# Side-chain replacements in a nanobody against 6-carboxy-5,6,7,8-tetrahydropterin synthase

A protein surface that mixes nonpolar side chains with charged ones poses a double problem: a binder has to shield the former from water without stripping the latter of polar partners. The site considered here, on 6-carboxy-5,6,7,8-tetrahydropterin synthase from Actinomycetes, is such a surface, formed largely by helices and an adjoining loop. The binder is a nanobody of 123 residues. All structures and binding effects described here are computed, and none has been measured.

Target sequence: MLTITKEFHFSSSHVLDRLPEGHPCARMHGHNYVVVLELSAPRAELNHAGFVRDYRELDVFKKWLDDTLDHRHLNEVMDGVSPSAENLAVWIHDLWREQLPELTAVRVSETPKTWVVYRPAPLRGPAG

Starting nanobody: QVQLVETGGGLVQAGGSLRLSCVASGGTSNIFSMGWFRQAPGKERDFVAGIYFASDVTYYQDSVKGRFTISRDNAKNTVYLQMNSLKPEDTAVYYCKAKVRTPSNPLTLDDVWGRGTLVTVSS

Computed backbone of the complex, before any changes:
Amino acid sequence: MLTITKEFHFSSSHVLDRLPEGHPCARMHGHNYVVVLELSAPRAELNHAGFVRDYRELDVFKKWLDDTLDHRHLNEVMDGVSPSAENLAVWIHDLWREQLPELTAVRVSETPKTWVVYRPAPLRGPAG
Amino acid sequence: QVQLVETGGGLVQAGGSLRLSCVASGGTSNIFSMGWFRQAPGKERDFVAGIYFASDVTYYQDSVKGRFTISRDNAKNTVYLQMNSLKPEDTAVYYCKAKVRTPSNPLTLDDVWGRGTLVTVSS
Repeated sequence: MLTITKEFHFSSSHVLDRLPEGHPCARMHGHNYVVVLELSAPRAELNHAGFVRDYRELDVFKKWLDDTLDHRHLNEVMDGVSPSAENLAVWIHDLWREQLPELTAVRVSETPKTWVVYRPAPLRGPAG
Repeated sequence: QVQLVETGGGLVQAGGSLRLSCVASGGTSNIFSMGWFRQAPGKERDFVAGIYFASDVTYYQDSVKGRFTISRDNAKNTVYLQMNSLKPEDTAVYYCKAKVRTPSNPLTLDDVWGRGTLVTVSS
């Protein structure tokens, strides 16, 4: 099993919904997010050039990030879902899994030292 | 066009239980997620619970965690909301909502709403 990764960045905002009204930090806050896509394939399933996937084919994901999340208010984009890094990782994975069948994990960070990794449990296919 | 029909609302005493159902029809293979919202008289429509269709990951408003459970029956295109330990403040019209992939761009999601079902919790 070979895995490639590509890192993407966007900036977005949200409201901290657990702070008291009138608190100085109860207003909109901006975060710089890092998203890493992990794509995996067995060595026998590499493409003609010997790649899991050409990194340039992920430009559609970058454009989608720029159009959908970058400089947006995440509370509105993620309608009803708390905009935590955990929820964002699941949301991105579930939205993109059909377009990127090699996608095995999504990692999200909103601070330099902390990361969420959403790695879906292996599907129970026909054999198991 | 996806269409949603809610059932299961009614009158129940505090501490009781109800099970809401939302049946989806038309283009149901395009459903990304479904969930429940509620609107009490004079209040804004608020999120209650949701479920992603690809992963079956569920998520809840804090005020209902441990009391409400969202689930689905994929064979019947139905999402349920099991509401236990009901309180008078749970009184509201409950709406089913779906996020549906658009035909031209499956990465773009449209909202579809049901008509709502009334839940009244009496003391």

Residues are numbered sequentially along each chain, without an antibody numbering scheme. In the starting model, the nanobody's CDR1 and CDR2 loops meet the target's helical residues V90, W91, D94 and L95, while CDR3 reaches both L95 and the loop residue D79. Each mutant is made from, and compared with, the baseline, meaning the best design up to that point.

## S55F

Predicted affinity falls with S55F, in CDR2. The serine hydrogen-bonds to the target's D94, whereas the mutant cannot be placed on the target with confidence. Phenylalanine has no hydroxyl to offer the carboxylate and needs much more room, and either difference could be responsible.

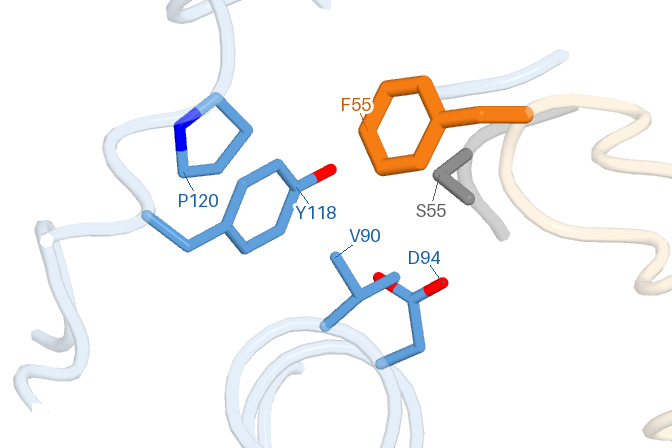
S55F beside target residues V90, D94, Y118 and P120, with the old side chain in gray, the new one in orange and the target's residues in blue. The close-ups each come from a single predicted structure, whose polar contacts are dashed; the description keeps to bonds found in a majority of the models.

## S55V

S55V is predicted to be deleterious, and its binding geometry is likewise uncertain. Valine is much closer to serine in size but is also unable to hydrogen-bond through its side chain. The two mutants together suggest that losing the polar partner for the target's D94 matters, beyond any problem of bulk. The baseline keeps S55.

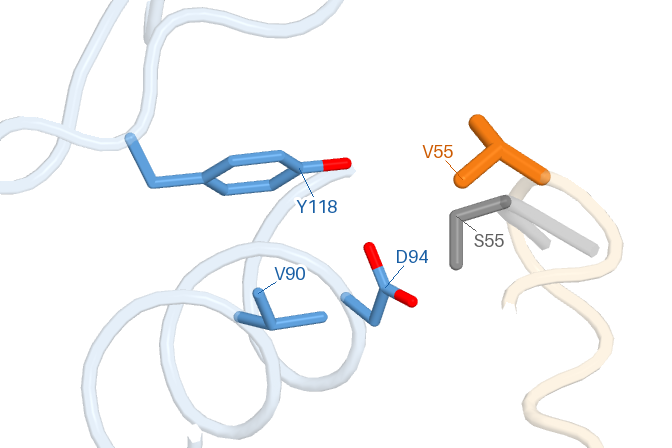
S55V laid onto the earlier design's pose, with target residues V90, D94 and Y118.

## Y52M

With Y52M, also in CDR2, predicted affinity rises. The tyrosine lies against the target's V90 and W91; methionine keeps W91 and exchanges V90 for D94. Elsewhere, the nanobody's Y59 gains contact with the target's N87. A slimmer nonpolar side chain may fit the helix surface better than a rigid ring, letting its neighbours settle. This mutant becomes the baseline.

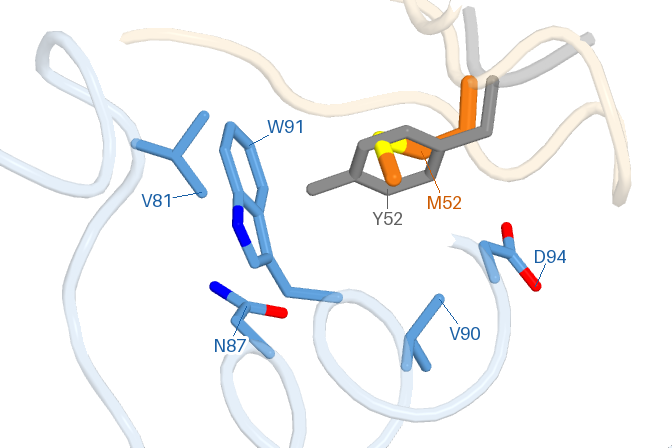
Y52M with target residues V81, N87, V90, W91 and D94.

## M34V

The CDR1 replacement M34V is predicted to be neutral. Neither side chain makes a persistent contact with the target, which is consistent with that result. A contact between the nanobody's F37 and the target's D79 disappears at no evident cost. The baseline is unchanged.

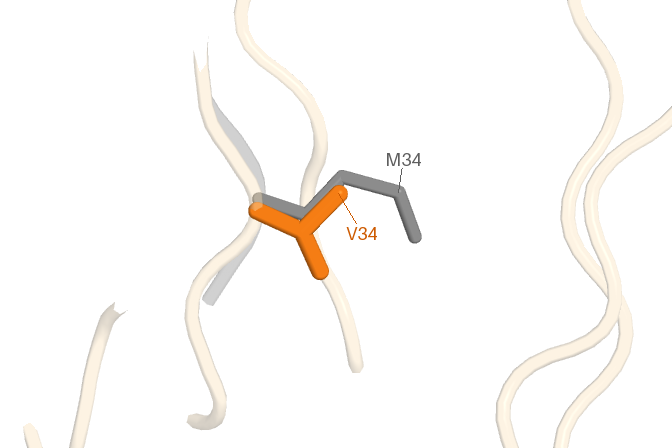
M34V, with no target residue close enough to be drawn.

## F32Y + V57I + Y59F + R101Y

Predicted affinity falls sharply when F32Y, V57I, Y59F and R101Y are combined, and no reliable arrangement of the complex emerges. In the baseline, F32 of CDR1 rests against the target's W91, D94 and L95. In CDR2, V57 meets the target's V90, and Y59 meets V81 and N87. R101 of CDR3 lies along the target's L95 and hydrogen-bonds to the backbone of D94 and L95.

Exchanging arginine for tyrosine is the most drastic chemical change, but adding a hydroxyl at position 32 could also disturb a close fit. No single replacement can be blamed, and none is kept.

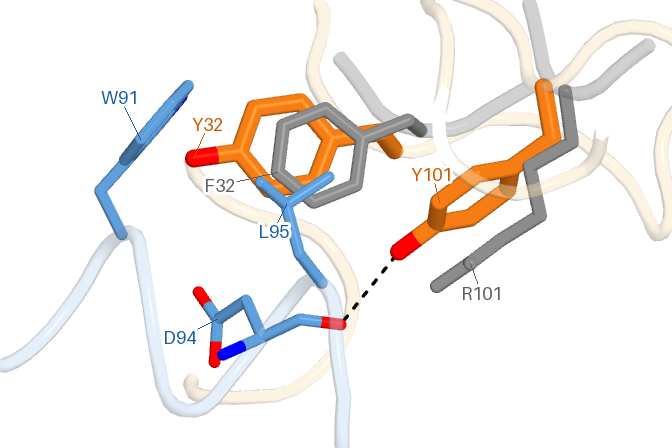
F32Y and R101Y with target residues W91, D94 and L95.

## A54L

A54L, in CDR2, is predicted to be beneficial. Leucine touches the same target residues as alanine, D94 and R97, and the neighbouring S55 of the nanobody gains a backbone hydrogen bond to D94. Although both target residues are charged, their side chains have aliphatic portions that a leucine can cover. Fuller coverage and a better-seated loop are plausible sources of the gain. The baseline now carries Y52M + A54L.

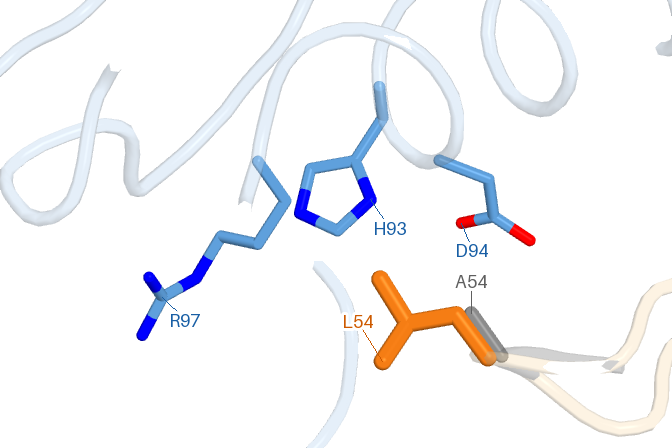
A54L with target residues H93, D94 and R97.

## K99N

A large fall in predicted affinity follows K99N, in CDR3. The baseline lysine lies against the target's D79 and W91, whereas asparagine only grazes D79. Lysine forms no steady salt bridge in this baseline, although it does in the starting model. The loss therefore probably reflects shorter reach as well as the removal of a positive charge near the aspartate. K99 stays in place.

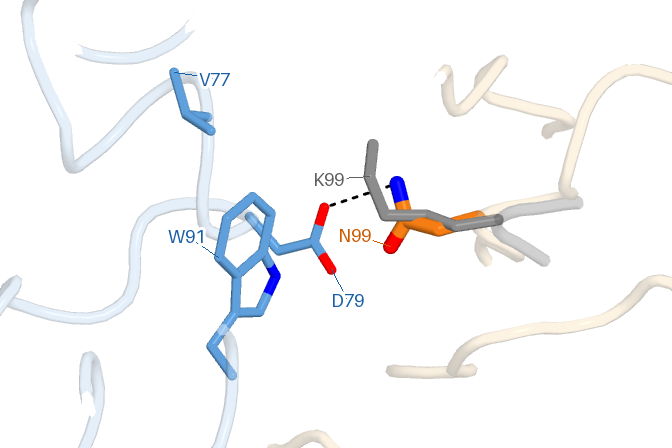
K99N with target residues V77, D79 and W91.

## R101N

R101N, further along CDR3, is predicted to be deleterious. Arginine's hydrogen bonds to the backbone of the target's D94 and L95 are lost, and only a marginal contact with L95 remains. Asparagine can also donate hydrogen bonds, but it appears too short to reach the same backbone groups or to cover the leucine. The replacement is not retained.

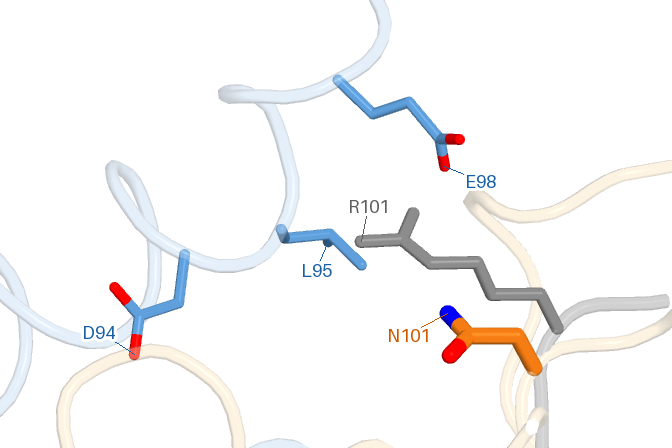
R101N with target residues D94, L95 and E98.

## K97T + K99I + R101K + L107S

The CDR3 combination K97T + K99I + R101K + L107S is predicted to be strongly deleterious, leaving the binding mode unresolved. In the baseline, the nanobody's K97 forms a salt bridge with the target's D79, K99 meets D79 and W91, and R101 bonds to the target backbone. L107 covers the target's L95, W96 and Q99.

The mutant removes both positive charges near D79, trades a guanidinium group for an amine, and puts a small polar residue against a largely nonpolar patch. Each change could be costly, but their effects cannot be separated. The baseline stands.

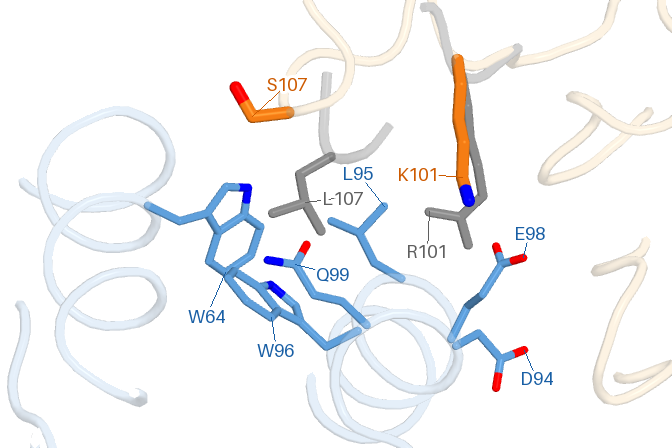
L107S and R101K laid onto the earlier design's pose, with target residues W64, D94, L95, W96, E98 and Q99.

## M52R

Predicted affinity falls steeply with M52R. Methionine sits against the target's W91 and D94, while the arginine mutant has no dependable modelled position. Arginine might seem a natural partner for the aspartate, but a long, charged side chain is probably hard to bury here. Given the earlier tyrosine result, the position seems to prefer an uncharged residue of moderate size. M52 is kept.

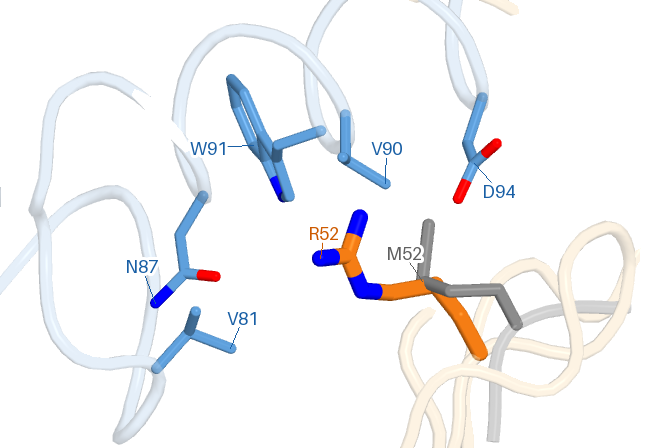
M52R with target residues V81, N87, V90, W91 and D94.

## F32Y + S55T + R101F + L107G

Together, F32Y, S55T, R101F and L107G cause a large fall in predicted affinity, and the model does not settle on a credible complex. All of the original residues contact the target's helical stretch from W91 to Q99. Threonine preserves the hydroxyl that S55 offers to the target's D94, but adds a branch. Phenylalanine cannot reproduce the side-chain hydrogen bonds of R101, and glycine removes the side chain with which L107 covers the target's L95 and W96.

F32Y appears here in a second unfavourable combination, but both also replace R101, so its own effect remains unknown. None of these replacements is carried forward.

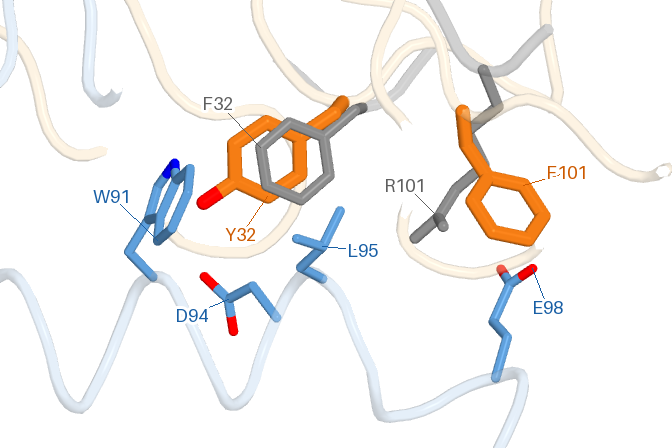
F32Y and R101F with target residues W91, D94, L95 and E98.

## Y59N

For Y59N, in CDR2, predicted affinity falls. Tyrosine contacts the target's V81 and N87, whereas asparagine meets the target's Q99 in a different binding orientation. The new contact thus reflects a repositioned nanobody. The aromatic ring may help hold the baseline orientation in a way that a short amide cannot, and Y59 is retained.

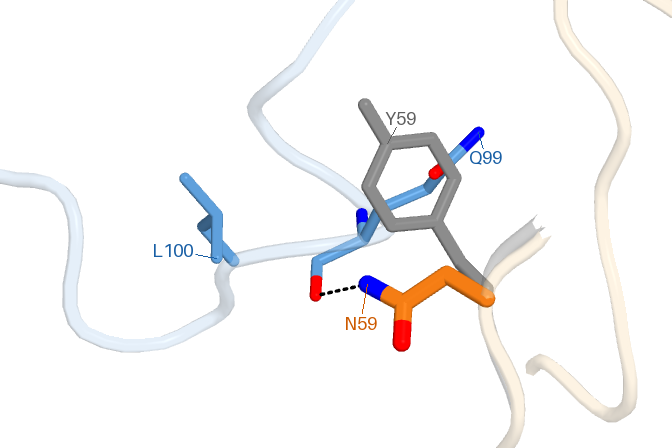
Y59N with target residues Q99 and L100, the old binder laid onto the new pose.

## M34V + K99R + T102G + D111S

Predicted affinity rises with M34V + K99R + T102G + D111S. At position 99, lysine's contacts with the target's D79 and W91 give way to an arginine that lies against D79 and forms a salt bridge with it. Positions 34, 102 and 111 have no persistent target contact before or after.

The salt bridge is an attractive explanation, and it agrees with the cost of K99N. However, D111S removes a negative charge that lies near the target's D79 in the starting model, and T102G may alter the flexibility of CDR3. Only M34V has been examined alone, with a neutral prediction on an earlier baseline. The gain belongs to the set, which becomes the baseline.

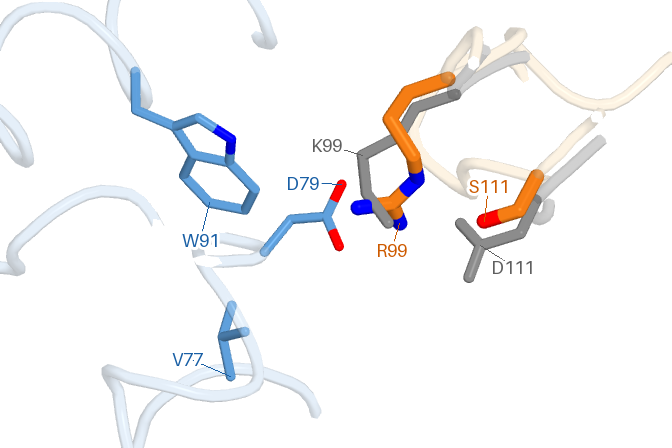
K99R and D111S with target residues V77, D79 and W91.

## F32T

F32T, in CDR1, is predicted to be severely deleterious. Phenylalanine spans the target's W91, D94 and L95, and without it the nanobody cannot be positioned reliably. Threonine is probably too small and too polar to cover the tryptophan and leucine. The baseline keeps F32.

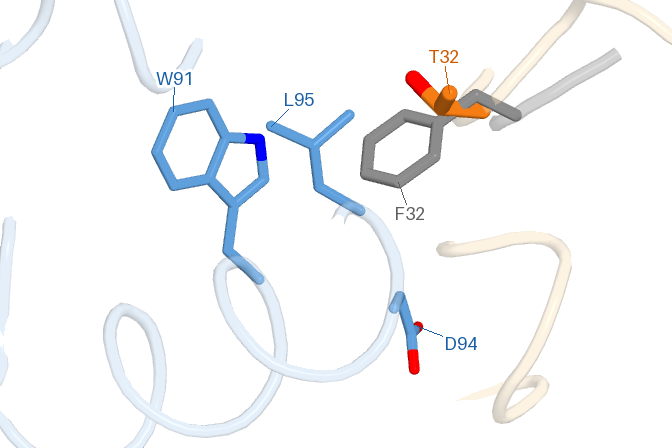
F32T with target residues W91, D94 and L95.

## M52L

M52L leaves predicted affinity essentially unchanged. Leucine keeps methionine's contacts with the target's W91 and D94 and adds V90, without evident benefit. This suggests that moderate size and nonpolar character matter more here than methionine's sulfur or unbranched shape. The baseline retains methionine.

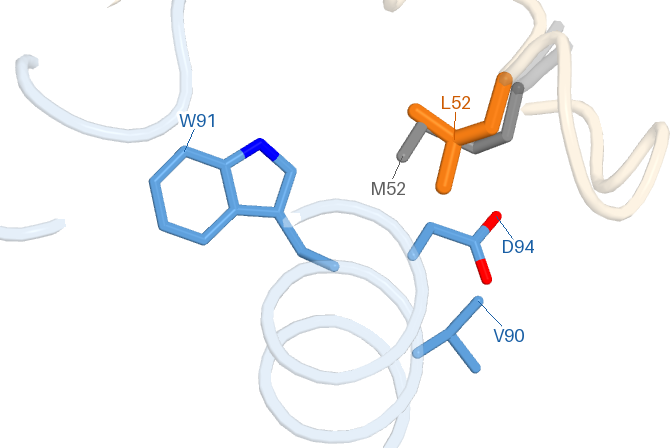
M52L with target residues V90, W91 and D94.

## The resulting design and the requirements of the site

The best design carries M34V + Y52M + A54L + K99R + T102G + D111S. Its predicted affinity is far higher than that of the starting nanobody, although the modelled interface is only moderately certain.

Final nanobody: QVQLVETGGGLVQAGGSLRLSCVASGGTSNIFSVGWFRQAPGKERDFVAGIMFLSDVTYYQDSVKGRFTISRDNAKNTVYLQMNSLKPEDTAVYYCKARVRGPSNPLTLDSVWGRGTLVTVSS

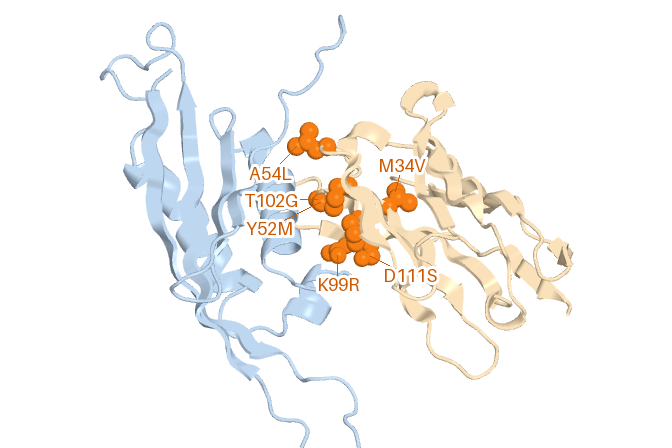
The whole final complex, with the target in pale blue, the binder in pale orange and the side chains that differ from the start as orange spheres.

The predictions favor nonpolar coverage of the target's helical surface around W91 and L95. On the nanobody, this means a large ring such as phenylalanine at position 32, methionine or leucine at 52, and leucine at 54, beside the target's D94 and R97. Tyrosine at 59 extends the interface to the target's V81 and N87. The nanobody's F47, V57, L107 and L109 add further modelled contacts, though none is varied alone.

The favored polar contacts are specific. Serine at 55 bonds to the target's D94, and arginine at 101 reaches the backbone of D94 and L95. The target's D79 is met by long, positively charged side chains at nanobody positions 97 and 99, with the more direct evidence for 99. The predictions argue against nonpolar replacements at 55, arginine at 52, and short polar side chains at 32, 59, 99 or 101.